# Side-chain replacements in a minibinder against a cytochrome P460 domain protein

The target is a bacterial cytochrome P460 domain-containing protein.

Target sequence: MLKKLFTLGTVVVLGSFPLYAGKFGNPDDVEFARTVWQAMTKASLVGEGAFVSQPYKGFPPHGIVLDTVEGEFSVANQEGILIIKRNYGGEKEPKQVMENPAKYLKAVTIMFRKQPGYDPGNGDWFYVKYSPHGKVLKNPKGVSLAGRAGAPGVGGCIGCHIGAPGKGFVFRHDRYPKQ

Starting binder: MKSKFRIFFEGGYRVDIERDGDKIVVKSMINGKPYKELTREAMRELLKDPTLPYAIKKIFRKVLAH

All structures and binding outcomes here are computed predictions, with no experimental measurements behind them.

1. The starting design is our first template, and F5I and I7F alter its first strand. Phe5 lies against target Leu45, Val69 to Gly71, Phe73 and Leu82, while Ile7 meets Ser53 and Val69. Carrying both replacements, the binder is predicted to be much stronger, and it becomes the template. Ile5 gives up target Phe73 and Leu82, but Phe7 reaches Phe51 and Val52, and the binder backbone gains hydrogen bonds to Ser53 and Gln54. The new ring may seat the strand better, though neither replacement is tested alone.

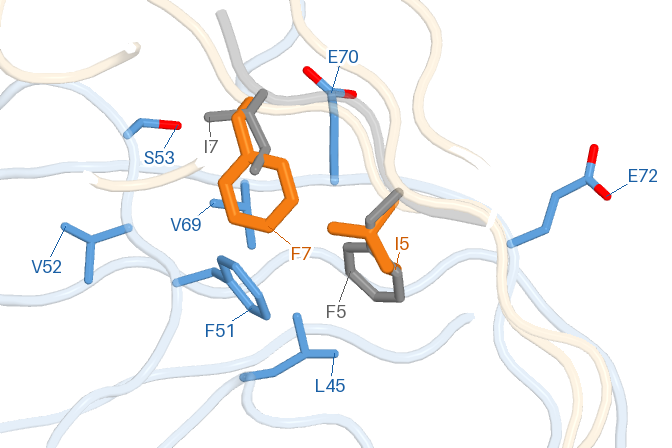
F5I and I7F near target Leu45, Phe51, Val52 and Val69, with old side chains gray, new ones orange and target residues blue. Each close-up shows one of several predicted models, with close polar atoms joined by dashes; the text counts only contacts that most of the models share.

2. Next come M1G and R19L. Binder Met1 touches target Ala39 and Phe73, and Arg19, on the second strand, hydrogen-bonds to the backbone of target Ala43. This variant is expected to bind far less avidly than the template. Gly1 has no lasting contact, and Leu19 stays against Ala43 without the bond. Either loss could loosen this end of the interface.

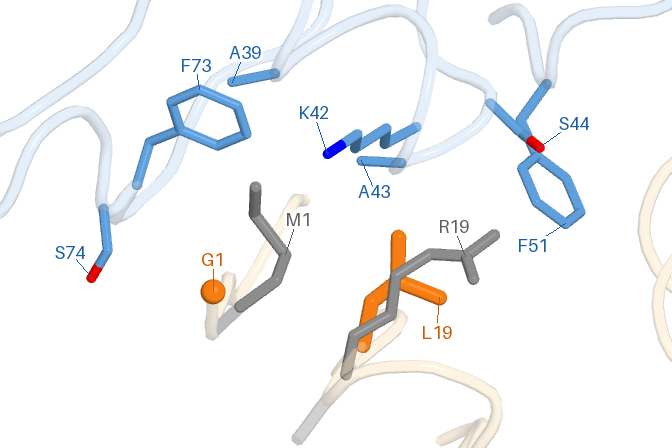
M1G and R19L with target Ala39, Ala43 and Phe73.

3. F7L and E10T replace binder Phe7, which touches target Phe51, Val52 and Val69, and binder Glu10, whose backbone bonds to target Gln54. With these introduced, predicted affinity falls. Thr10 adds a hydrogen bond to Gln54, but Leu7 misses Val52, and binder Arg19 loses its bond to target Ala43. Leucine may fill this hydrophobic patch less well than phenylalanine.

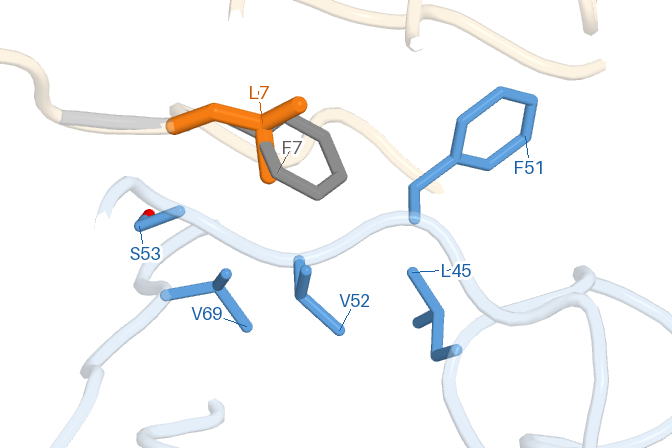
F7L beside target Phe51, Val52 and Val69.

4. F9Q and M29Q put glutamines in the first and third strands, where Phe9 rests on target Ser53 and Gln54, and Met29 on target Gln179. Carrying them, the binder is modelled as weaker than the template. Gln9 only grazes target Tyr176, Gln29 finds no stable partner, and binder Phe8 loses its backbone bonds to Ser53 and Gln54. The ring at position 9 may help hold that stretch in place.

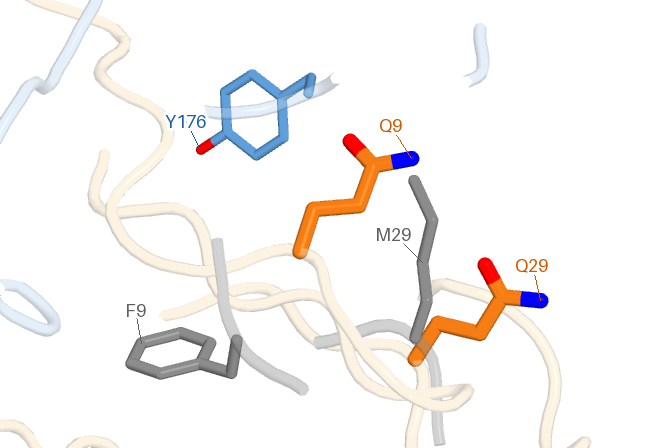
F9Q and M29Q with target Tyr176, the old binder superimposed on the new pose.

5. F7I and F9Y change the binder rings facing target Phe51, Val52 and Val69, and Ser53 and Gln54, respectively. The binder with this pair is expected to bind far less avidly. Ile7 trades Val52 for Ser53 and Tyr9 keeps the old partners, but the backbone bonds from binder Phe8 and Glu10 to the Ser53–Gln54 segment disappear. Either the branched isoleucine or the added hydroxyl could be displacing the strand.

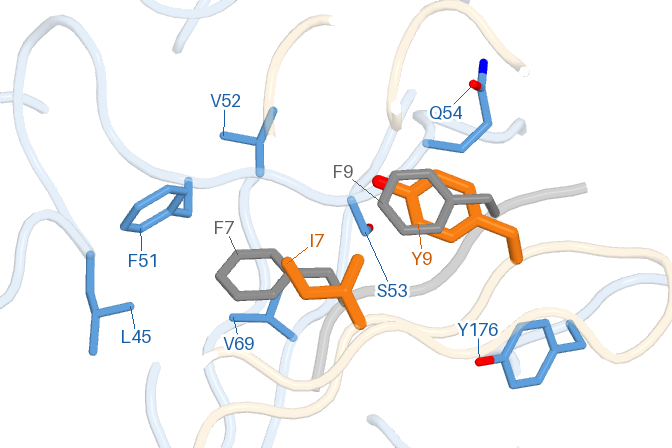
F7I and F9Y with target Phe51, Val52, Ser53 and Gln54.

6. K4N and E10M sit toward opposite ends of the first strand, where Lys4 and Glu10 make backbone bonds to target Glu72 and Gln54, respectively. With both introduced, computed affinity holds steady, and the template is kept. Both bonds survive, and Met10 also reaches target Tyr176 and Pro177. These positions probably contribute mostly through their main chain.

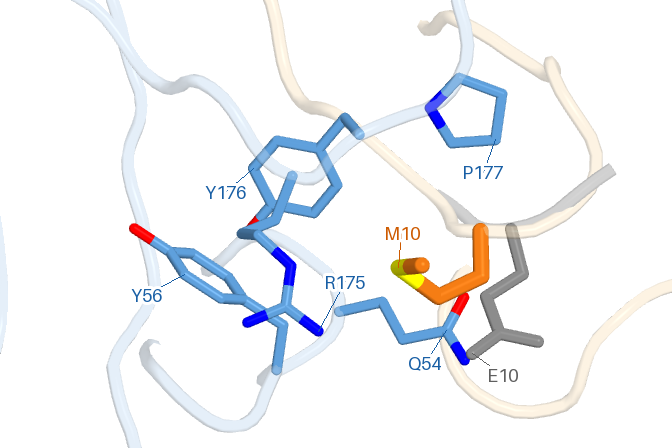
E10M near target Gln54, Tyr176 and Pro177.

7. A55Y and K62V lie in the binder's second helix. Ala55 touches target Gln54 and Met98, while Lys62 leans on target Phe51 and bonds to the Gly49 backbone. Carrying the pair, the binder is predicted to be much weaker. Tyr55 gains no partners, and Val62 keeps only Phe51. Valine cannot supply lysine's hydrogen bond, and tyrosine may also crowd a site suited to alanine.

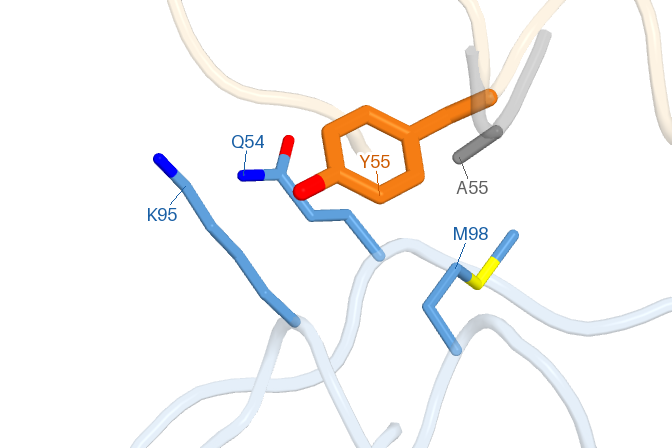
A55Y with target Gln54, Lys95 and Met98.

8. This variant combines K4Y and F8D. Binder Lys4 pairs with target Glu72, while Phe8 covers target Val69, Glu70 and Tyr176 and bonds through its backbone to Ser53 and Gln54. The variant is expected to bind far less avidly than the template. Tyr4 keeps its pairing, but Asp8 brings a negative charge close to Glu70, and the backbone bonds to Gln54 are lost. Repulsion and the missing ring are plausible causes.

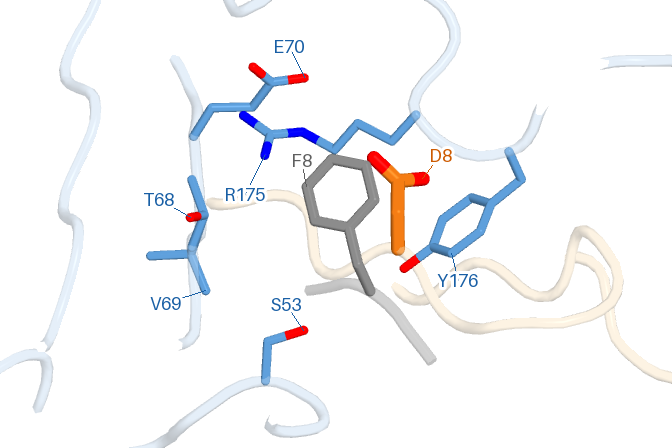
F8D among target Ser53, Val69, Glu70 and Tyr176.

9. K4Y now accompanies K62T, replacing the binder lysines that contact target Glu72, and Gly49 and Phe51, respectively. With these introduced, predicted affinity falls sharply. Tyr4 gains a hydrogen bond to target Glu70, but Thr62 loses Gly49, and binder Lys2 no longer pairs with target Ser74. Threonine may be too short to reach the target's loop backbone, and tyrosine may disturb the strand.

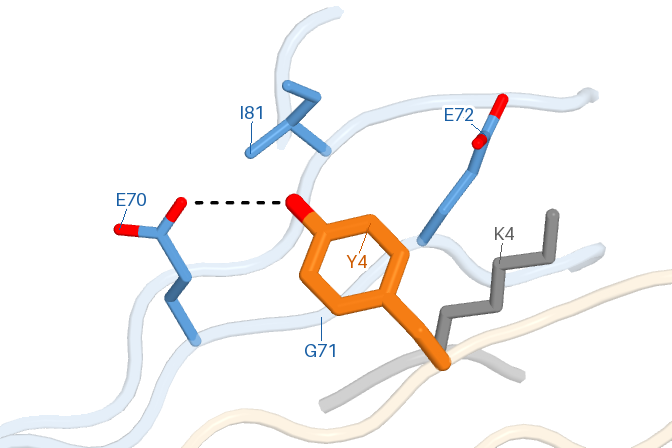
K4Y beside target Glu70, Gly71 and Glu72.

10. I5M and H66Q replace binder Ile5, which contacts target Leu45 and Val69 to Gly71, and the terminal His66, which has no regular partner. Carrying these, the binder is predicted to be about as strong as the template, which stays. Met5 extends to target Phe73 and Leu82, and Gln66 brushes Ser44 and Phe51. The contacts do not explain why the extra reach brings no gain.

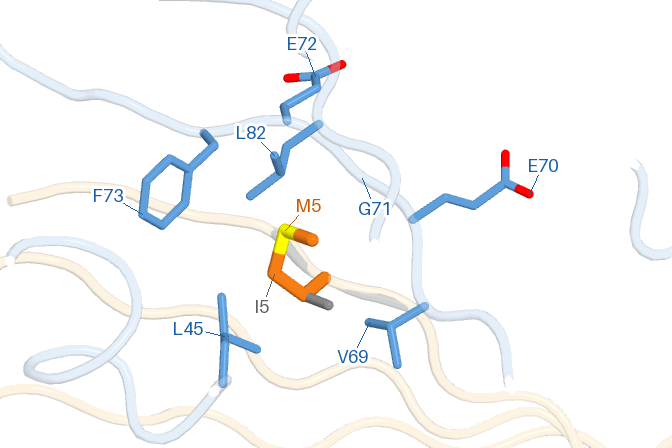
I5M with target Leu45, Val69, Phe73 and Leu82.

11. F7Y and E10Y place tyrosines where binder Phe7 meets target Phe51, Val52 and Val69, and where Glu10 meets target Gln54. The binder with both is expected to bind far less avidly. Tyr7 keeps the same neighbours, while Tyr10 loses the backbone bond to Gln54 and bonds to the main chain of target Pro55. That shift, or the cost of burying a hydroxyl at position 7, could be responsible.

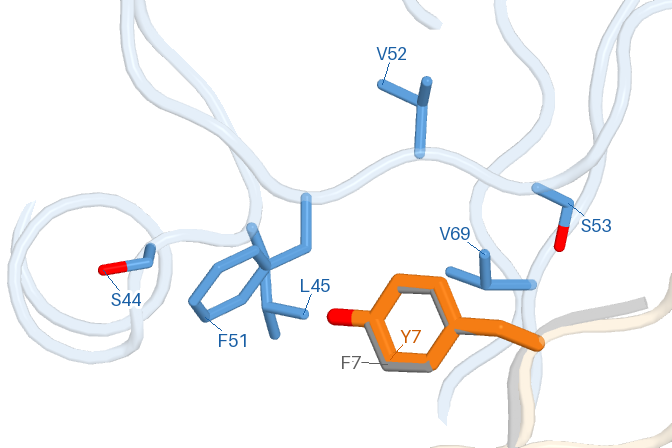
F7Y near target Leu45, Phe51, Val52 and Val69.

12. K2Y and F8K change binder Lys2, backbone-paired with target Ser74, and Phe8, which lies over target Val69, Glu70 and Tyr176. With them introduced, computed affinity drops steeply. Tyr2 preserves the pairing. Lys8 forms a salt bridge with Glu70, but the ring's packing and the backbone bonds to target Gln54 are gone. A complementary charge apparently cannot stand in for the aromatic surface.

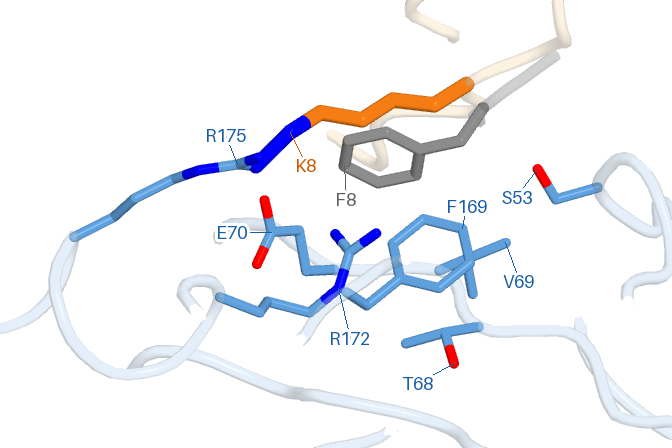
F8K with target Ser53, Val69 and Glu70.

13. K4Y and R19L replace binder Lys4, opposite target Glu72, and Arg19, bonded to the backbone of target Ala43. Carrying both, the binder is modelled as much weaker. Leu19 cannot make that bond, binder Lys2 loses its pairing with target Ser74, and Ile5 slips off target Val69 and Glu70. Both replacements appear only in poorly faring pairs, so their effects cannot be separated.

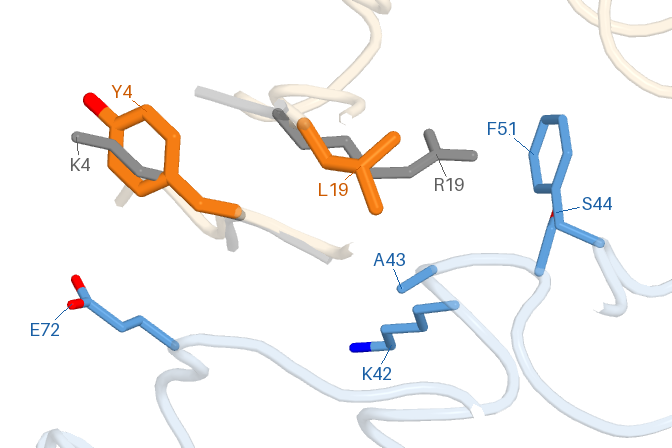
K4Y and R19L with target Ala43, Ser44 and Glu72.

14. I5M is paired with I59L. Binder Ile5 touches target Leu45 and Val69 to Gly71, and Ile59, in the second helix, touches target Phe51. This variant is expected to bind more avidly and becomes the template. Met5 again reaches target Phe73 and Leu82, and Leu59 stays on Phe51. Binder Arg14, Arg19 and Lys58 gain hydrogen bonds to target Tyr176, Ser44 and Glu99, respectively, while Lys62 loses its bond to Gly49. Since I5M made no clear difference alongside H66Q, Leu59 or the combination may be settling the helix more favorably.

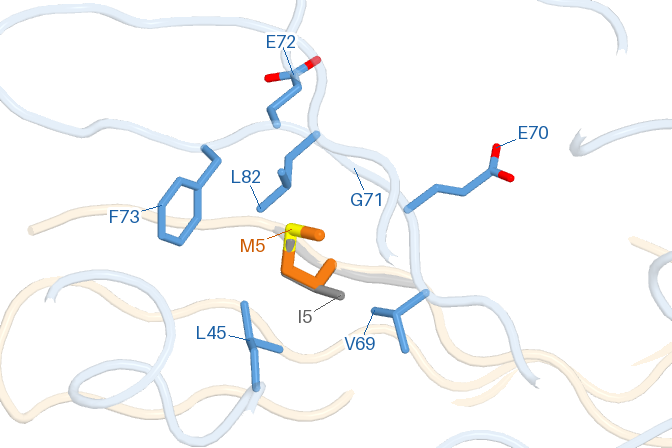
I5M among target Leu45, Val69, Gly71, Phe73 and Leu82.

15. V63L and H66M alter the binder's C-terminal end. In this template both residues touch target Phe51, and His66 also hydrogen-bonds to target Ser44. With the pair introduced, predicted affinity is essentially unchanged, and the template stands. Leu63 and Met66 both keep Phe51, which may matter more than the lost bonds to Ser44 and from binder Arg14 to target Tyr176.

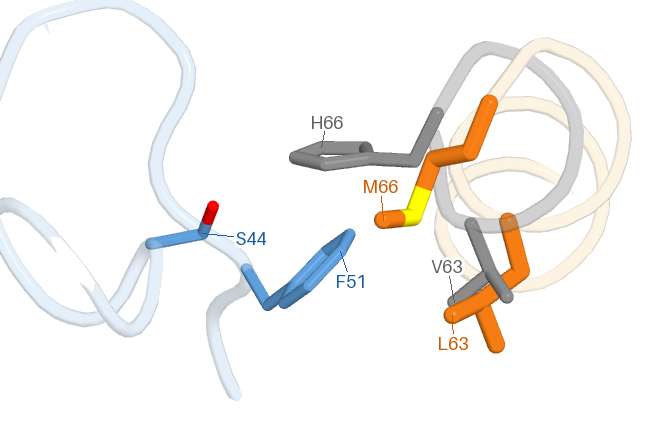
V63L and H66M beside target Ser44 and Phe51.

The best design overall is variant 14, which differs from the start by F5M, I7F and I59L and is predicted to bind far more strongly.

Final binder: MKSKMRFFFEGGYRVDIERDGDKIVVKSMINGKPYKELTREAMRELLKDPTLPYAIKKLFRKVLAH

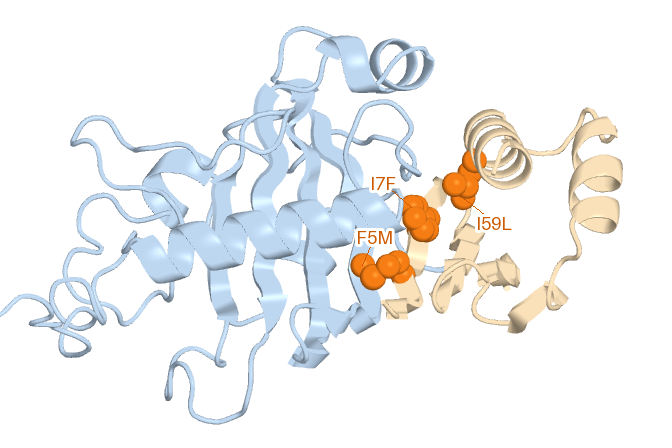
The final complex, with the target pale blue, the binder pale orange and side chains that differ from the start as orange spheres.

The predictions favor a binder whose first strand pairs with the backbone of target Glu70, Glu72 and Ser74 and stays hydrogen-bonded to Ser53 and Gln54. On that strand they favor phenylalanine at positions 7, 8 and 9, with methionine or isoleucine at 5. Target Phe51 is best surrounded by hydrophobic binder side chains, here Phe7, Ile17, Leu59 and Val63. Long hydrogen-bond donors are preferred at binder positions 19 and 62, where the final design reaches the backbone of target Ala43 and Ala50. Asparagine at 4, leucine at 63 and methionine at 10 or 66 appear tolerated.

Because replacements come in pairs, what to avoid at any one position is an inference. In the binder, the predictions disfavor either charge at 8, an aliphatic or hydroxyl-bearing residue at 7, added polarity at 9, and shorter side chains at 19 and 62. They also suggest caution with glycine at 1 and tyrosine at 4, 10 or 55.